# Substitutions in a nanobody against a Cupriavidus antidote protein

The target is a putative addiction module antidote protein from Cupriavidus.

Target sequence: MKDLEYRTFDPARYLDTDEARAAFLADALMDADHPELFAEALAAVARSRGNIAETAQAAGLSTSGLYKILGADSDPKLSTLRALLDVLGVELTIRPKLAH

Starting nanobody, numbered sequentially along the chain: DVQLVESGGGLVQAGGSLRLSCAASGFTFSTAIMYWGRQAPGKGREWVSGIIISIGATAYASSVKGRFTISRDNAKNTLYLQMNNLKPEDTALYYCAKAKTLKGVPPSEDSDFYWGQGTQVTVSS

Backbone model:
């Protein structure tokens, strides 16, 4: 089998602490040129914590609603995003822009 | 514009070591999933190693595991490949690659990557 080591190289397999999940999401959020990466990072974090359907229900979403948020063209309301992040064990913070 | 520039290749005797560098720009380095690949003359391209930059998780092809180490320096936006105990069969053009997505990647799907132009490694017996 070709490249067996790579067929399971899924970020979700390595996101096993809250610190790793928060770092992964924060880095993906900072990429303003590729907003689809944040949606993909959310999907990986959701897979790492458990069943997608359970995540959706805990966040007050249908399963299809969660999949739409995790899609590449998603632009969810801030309130929806905060609810989802809370279920995933992370929170948004604001800090000053680095200027120098 | 994603740019990947490899360096550090050269001629080395079997058993020797080299460290390759890949200078990256045009994207947020810390979000990336990045790889080293290689192509020997007359052979197909093969994956050597990969890393999820943000969390440091790594993977290796069985032929290089234990001899090669992938790493990165986020402050320098640079990916590295430390190659130890080099063998003549390691002779190849080595290039770095950046995955376009954060999904798990089967290595055989080239269209989902940005590629550098490569650095030559030649291992003499």
């Amino acid at each position: 089998m070709k490249d067996l080591e790579y067929r399971t190289f899924d970020p979700a397999r390595y996101l096993d602490t809250d610190e790793a999940r928060a770092a992964f999401l924060a880095d993906a959020l900072m990429d303003a040129d590729h907003p689809e990466l944040f949606a993909e990072a959310l999907a990986a974090v959701a897979r790492s914590r458990g069943n997608i359907a359970e995540t959706a229900q805990a966040a007050g979403l249908s399963t299809s609603g969660l999949y739409k948020i995790l899609g590449a063209d998603s632009d969810p309301k801030l309130s929806t995003l905060r609810a989802l992040l809370d279920v995933l064990g992370v929170e948004l913070t604001i800090r000053p822009k680095l200027a120098h | 514009d994603v740019q990947l520039v490899e360096s550090g290749g050269g001629l080395v005797q079997a058993g020797g070591s080299l460290r390759l560098s890949c200078a990256a720009s045009g994207f947020t380095f810390s979000t990336a999933i990045m790889y080293w690949g290689r192509q020997a003359p007359g052979k197909g391209r093969e994956w050597v190693s990969g890393i999820i930059i943000s969390i440091g998780a790594t993977a290796y092809a069985s032929s290089v595991k234990g001899r090669f180490t992938i790493s990165r320096d986020n402050a320098k936006n640079t990916l590295y490949l430390q190659m130890n105990n080099l063998k003549p069969e390691d002779t190849a053009l080595y290039y770095c690659a950046k995955a376009k997505t954060l999904k798990g990647v089967p290595p055989s799907e080239d269209s989902d990557f940005y590629w550098g132009q490569g650095t030559q490694v030649t291992v003499s017996s």

All structures and binding outcomes here are model predictions, not measurements.

## 1. K103R+G104P

This CDR3 pair gives a predicted gain and becomes the parent sequence. Arg103 rests against target Glu40 as lysine did, but also hydrogen-bonds to the backbone of target Leu70. Where Gly104 made little contact, Pro104 meets target Asp10 and Arg47. The pose shifts, and binder Thr101 gains a hydrogen bond to Glu40. Arginine's reach and proline's rigidity may both help.

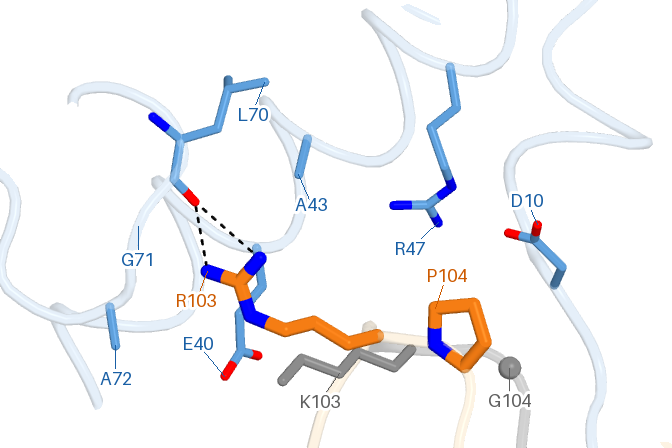
K103R+G104P near target Asp10, Glu40, Arg47 and Leu70, with old side chains gray, new ones orange and target residues blue. These views use one predicted model apiece and draw its polar contacts as dashes; the text counts only contacts that most of the models share.

## 2. T101Q+R103K

Predicted affinity falls with these CDR3 substitutions, so the parent stays. Gln101 touches target Glu40 without threonine's hydrogen bond, and Lys103 loses arginine's hold on target Glu40 and Leu70 as the binder shifts. Either loss could contribute.

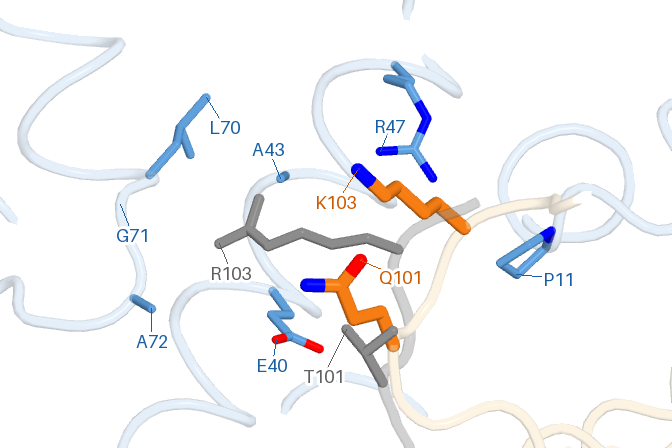
T101Q+R103K near target Pro11, Glu40, Arg47 and Leu70.

## 3. G50F

The modelled interface improves, and this CDR2 substitution is kept. Gly50 only grazed target Leu4 and Phe9, whereas Phe50 packs against both and against Tyr14, probably filling a hydrophobic gap. Binder Ala59 loses its contact with Phe9, but binder Val105 gains a main-chain hydrogen bond to it.

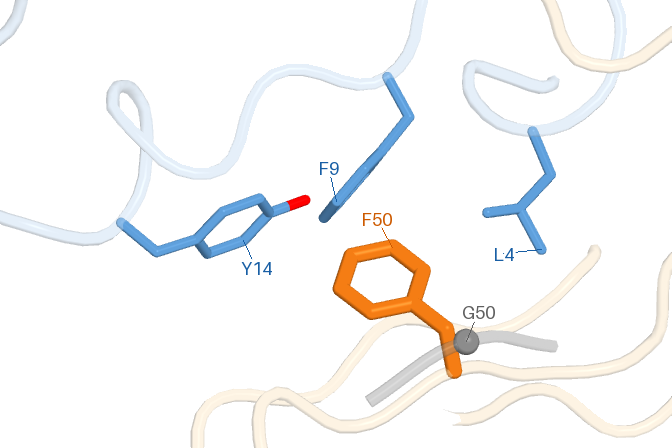
G50F beside target Leu4, Phe9 and Tyr14.

## 4. S30T+S54D

This mutant is far less likely to bind, by the model, and is dropped. It has no reliable pose. In the parent, Ser54 in CDR2 lies against target Asp27, which Ser30 in CDR1 just brushes. Repulsion between two aspartates is a plausible cause, though S54D is not tested alone.

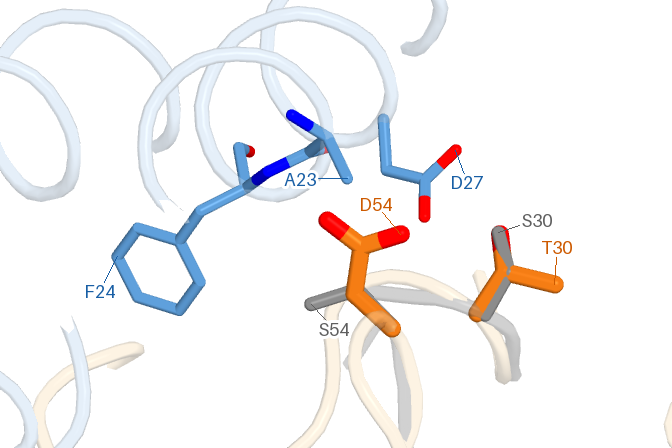
S30T+S54D overlaid on the parent pose, near target Ala23, Phe24 and Asp27.

## 5. T101N

A large predicted loss rules out this CDR3 substitution. Thr101 hydrogen-bonds to target Glu40, while the asparagine mutant cannot be placed with confidence. Asparagine can donate hydrogen bonds too, so threonine's branched shape or its effect on the loop may be what matters.

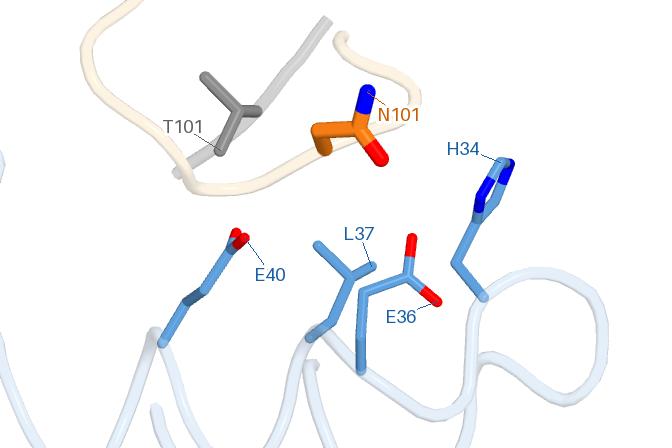
T101N near target Glu36, Leu37 and Glu40.

## 6. T58R

Predicted affinity falls steeply, and the parent is unchanged. Thr58 in CDR2 hardly reaches target Tyr14, yet arginine leaves the model without a convincing complex. The contacts do not explain this result.

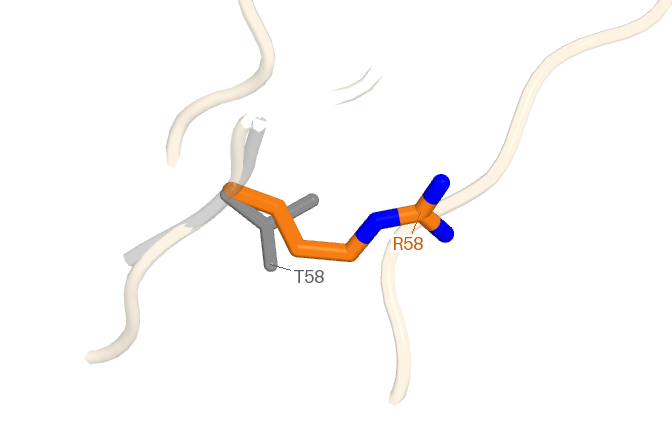
T58R overlaid on the parent pose, with no target residue close enough to draw.

## 7. I33V+R103F

The modelled interface deteriorates sharply, and neither substitution is kept. In CDR1, the smaller Val33 retains target Pro11 but loses Phe9. In a shifted pose, Phe103 leaves target Glu40 and Leu70 for a hydrophobic patch including Pro11, Leu15 and Phe24, and binder Thr101 loses its hydrogen bond. The new packing apparently cannot make up for the arrangement it displaces.

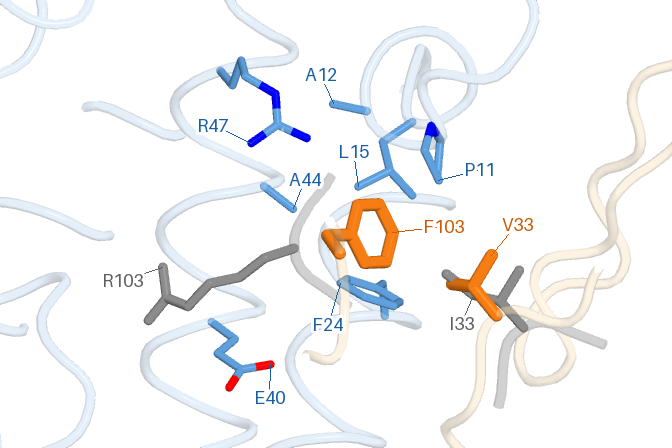
I33V+R103F near target Pro11, Leu15, Phe24 and Glu40.

## 8. T101H+L102D

These CDR3 substitutions bring a large predicted loss and are discarded. No dependable pose emerges. The parent's Leu102 nestles among target Phe24, Leu37, Glu40 and Ala41, so aspartate would put a negative charge in a largely hydrophobic site beside another acid. Replacing Thr101, already costly with asparagine, may add to the damage.

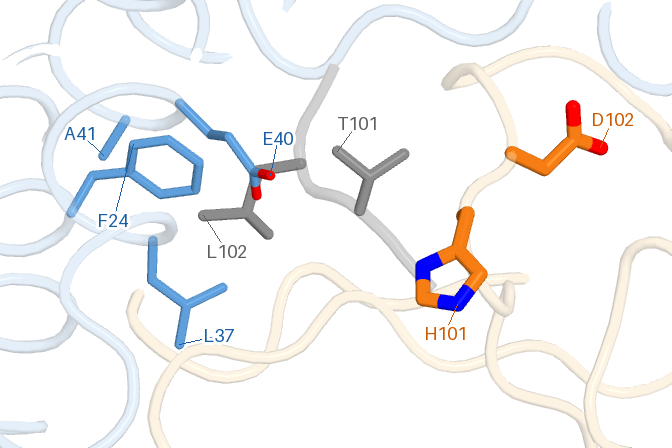
T101H+L102D overlaid on the parent pose, near target Phe24, Leu37, Glu40 and Ala41.

## 9. F50G+V105R

This mutant is predicted to bind more weakly, so the parent stands. Returning to Gly50 gives up the ring's packing against target Leu4, Phe9 and Tyr14. In CDR3, Arg105 finds no stable partner, and the backbone bond to Phe9 disappears as the pose moves. This fits the earlier benefit of Phe50, although arginine may share the blame.

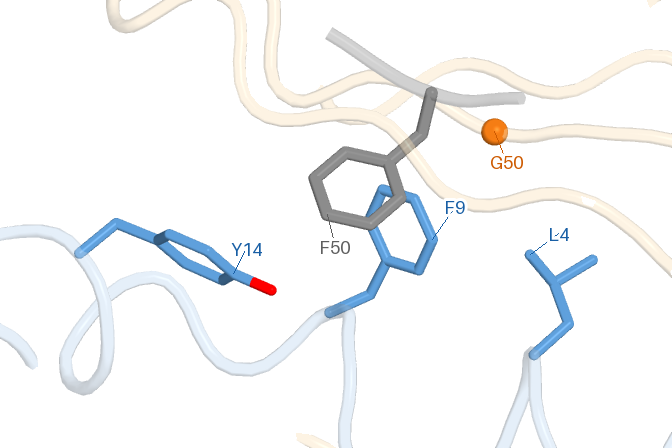
F50G beside target Leu4, Phe9 and Tyr14.

## 10. I33F

Predicted affinity falls, and Ile33 stays in CDR1. Isoleucine sits against target Phe9 and Pro11, while phenylalanine contacts Phe24, Asp27 and Ala28 instead. The pose shifts, separating binder Phe50 from target Tyr14 and binder Ile52 from target Pro11. The ring seems too bulky for the original fit.

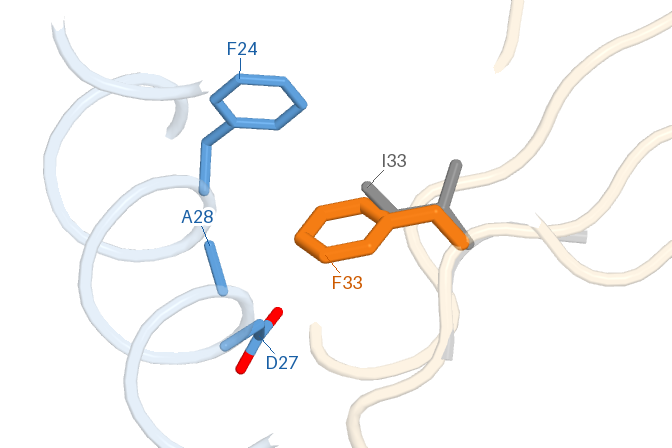
I33F near target Phe24, Asp27 and Ala28, with the parent overlaid on the new pose.

## 11. Y35V

The result is a predicted loss, and the substitution is dropped. Tyr35 in CDR1 only skims target Phe9, and valine makes no lasting contact. So small a difference explains little, though tyrosine might support neighbouring binder residues.

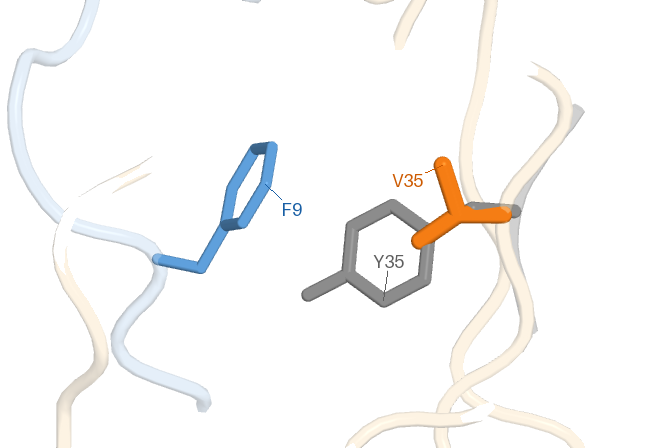
Y35V near target Phe9.

## 12. R103F+V105R

By the model, this CDR3 mutant is much less likely to bind, and it is set aside. Its placement is uncertain. In the parent, Arg103 bonds to the backbone of target Leu70, which a phenylalanine side chain cannot do, and Val105 pairs with the backbone of target Phe9. Both substitutions have appeared in other losing pairs, but neither alone.

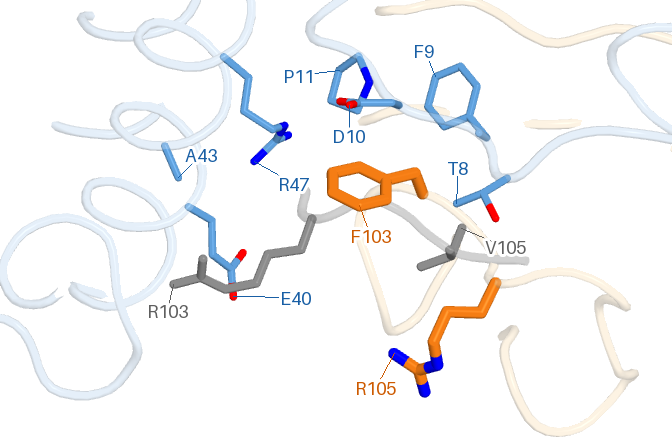
R103F+V105R overlaid on the parent pose, near target Phe9, Asp10, Glu40 and Arg47.

## 13. T31I+L102P

Predicted affinity drops sharply, leaving the parent in place. The model settles on no clear pose. Thr31 in CDR1 normally touches target Asp27 and Leu37, and Leu102 adds a backbone hydrogen bond with target Glu40 to its packing. Proline lacks both an amide hydrogen and leucine's reach, making it the likelier culprit, though Ile31 is not cleared.

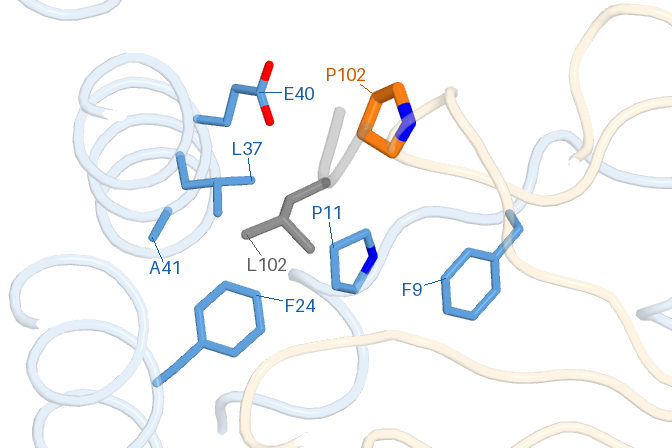
L102P overlaid on the parent pose, near target Phe24, Leu37, Glu40 and Ala41.

## 14. P107L

This CDR3 mutant is predicted to bind more tightly and becomes the parent sequence. Pro107 simply leaned on target Arg7, whereas Leu107 forms a backbone-to-backbone hydrogen bond with it and packs against target Phe9. Removing proline frees an amide and relaxes the backbone, which probably permits the pairing. The gain comes even though binder Thr101 trades its hydrogen bond to target Glu40 for packing.

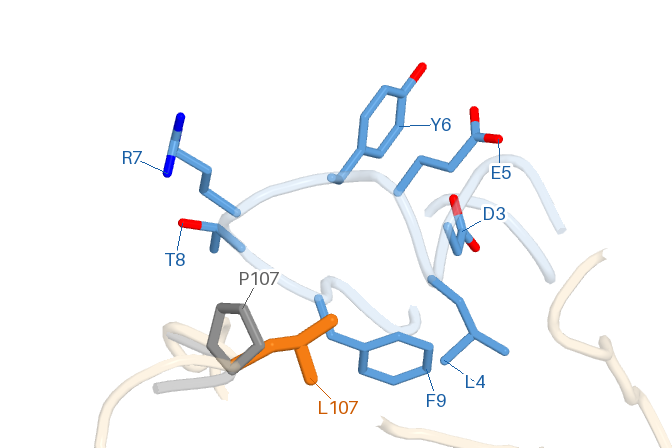
P107L beside target Leu4, Arg7 and Phe9.

## 15. S54G+L102R

The modelled interface deteriorates badly, and the pair is discarded. Gly54 all but loses target Asp27. Arg102 still contacts target Phe24 and Leu37 and even bonds to the Phe24 backbone, but no longer packs against Glu40 or Ala41. Binder Arg103 exchanges its bond to target Leu70 for a salt bridge with Glu40. A charge in leucine's hydrophobic site may cost more than these new polar contacts return.

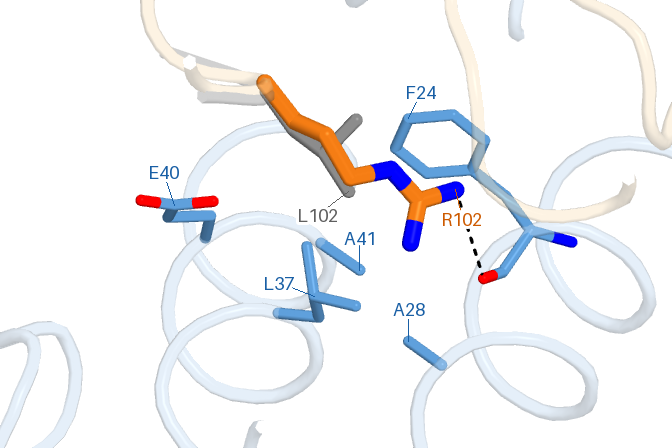
L102R among target Phe24, Leu37, Glu40 and Ala41.

## 16. P106W

A large predicted loss follows, so Pro106 remains in CDR3. It only brushes target Arg7 and Thr8, yet tryptophan yields no trustworthy pose. Direct contacts do not account for this; proline may shape the loop, or the indole may not fit.

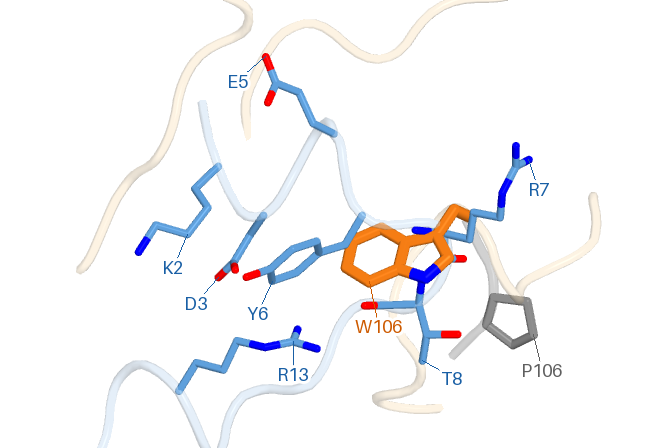
P106W overlaid on the parent pose, near target Tyr6, Arg7 and Thr8.

## 17. S54V+D112F

Predicted affinity rises, and both substitutions join the parent sequence. Ser54 touched only target Asp27, while Val54 also reaches the nonpolar Ala23 and Phe24. Binder Ser30 and Thr31 gain hydrogen bonds to Asp27, and binder Thr101 recovers its bond to target Glu40. Position 112 in CDR3 has no steady contact before or after. Valine is thus the more obvious explanation, but Phe112 could act indirectly.

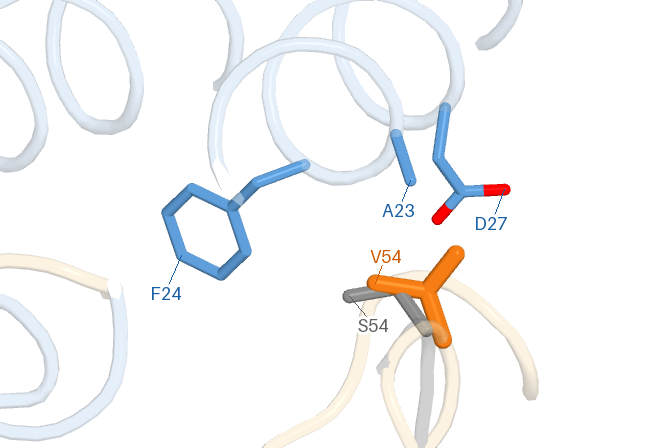
S54V beside target Ala23, Phe24 and Asp27.

## 18. I52G+I55E

This CDR2 mutant is predicted to bind far more weakly and is not kept. The model cannot position it reliably. In the parent, Ile52 contacts target Phe9, Pro11, Tyr14 and Phe24, and Ile55 covers Tyr14 and Ala20. Removing one side chain and charging the other probably dismantles this hydrophobic cluster.

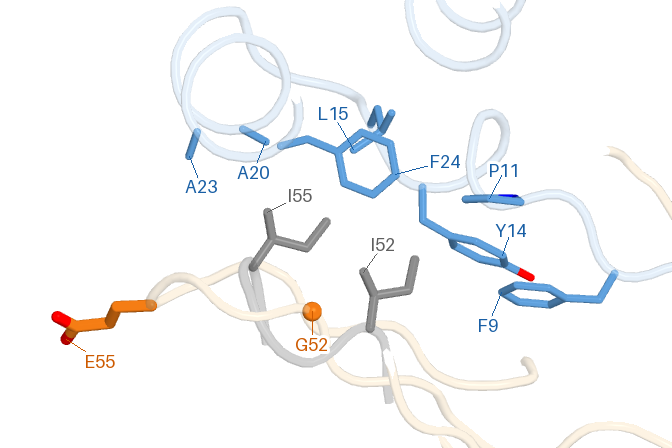
I52G+I55E near target Phe9, Pro11, Tyr14, Ala20 and Phe24.

## 19. S30H

Predicted affinity is essentially unchanged, so Ser30 stays in CDR1. Histidine preserves the hydrogen bond to target Asp27 and adds packing against it, suggesting that either polar side chain serves here.

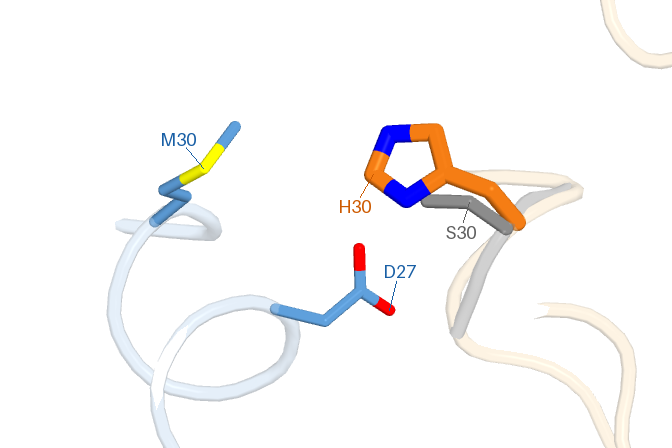
S30H near target Asp27 and Met30.

## What this target wants from a binder

The best design is mutant 17, carrying G50F+S54V+K103R+G104P+P107L+D112F. Its interface is modelled with confidence, and it is predicted to be far more likely to bind than the starting nanobody.

Final sequence: DVQLVESGGGLVQAGGSLRLSCAASGFTFSTAIMYWGRQAPGKGREWVSFIIIVIGATAYASSVKGRFTISRDNAKNTLYLQMNNLKPEDTALYYCAKAKTLRPVPLSEDSFFYWGQGTQVTVSS

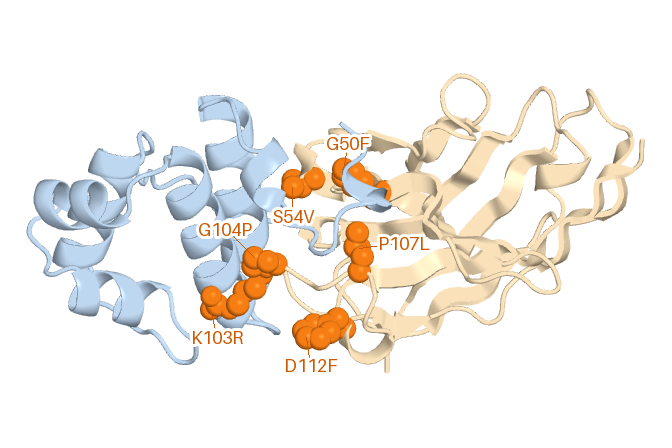
The final complex, with the target pale blue, the binder pale orange and side chains that differ from the start as orange spheres.

The predictions favor a hydrophobic centre. Binder Ile33, Phe50, Ile52, Val54 and Ile55 cover the surface around target Phe9, Pro11, Tyr14 and Phe24, while binder Leu102 fits between target Phe24, Leu37 and Ala41. Size has to suit the site, since phenylalanine helps at position 50 and hurts at 33.

Around that centre, they favor well-placed hydrogen bonds. Binder Thr28, Ser30 and Thr31 engage target Asp31 and Asp27, and binder Thr101 and Arg103 engage target Glu40 and the Leu70 backbone. Binder Val105 and Leu107 pair with the target main chain at Phe9 and Arg7, with leucine preferred to proline at 107.

The model disfavors mutants that put charge at binder positions 54, 55, 102 or 105, proline at 102, glycine at 52 or phenylalanine at 103, although all that evidence comes from paired substitutions. Single substitutions argue for keeping Thr101, and also Tyr35, Thr58 and Pro106, whose sparse contacts do not make them safe to replace.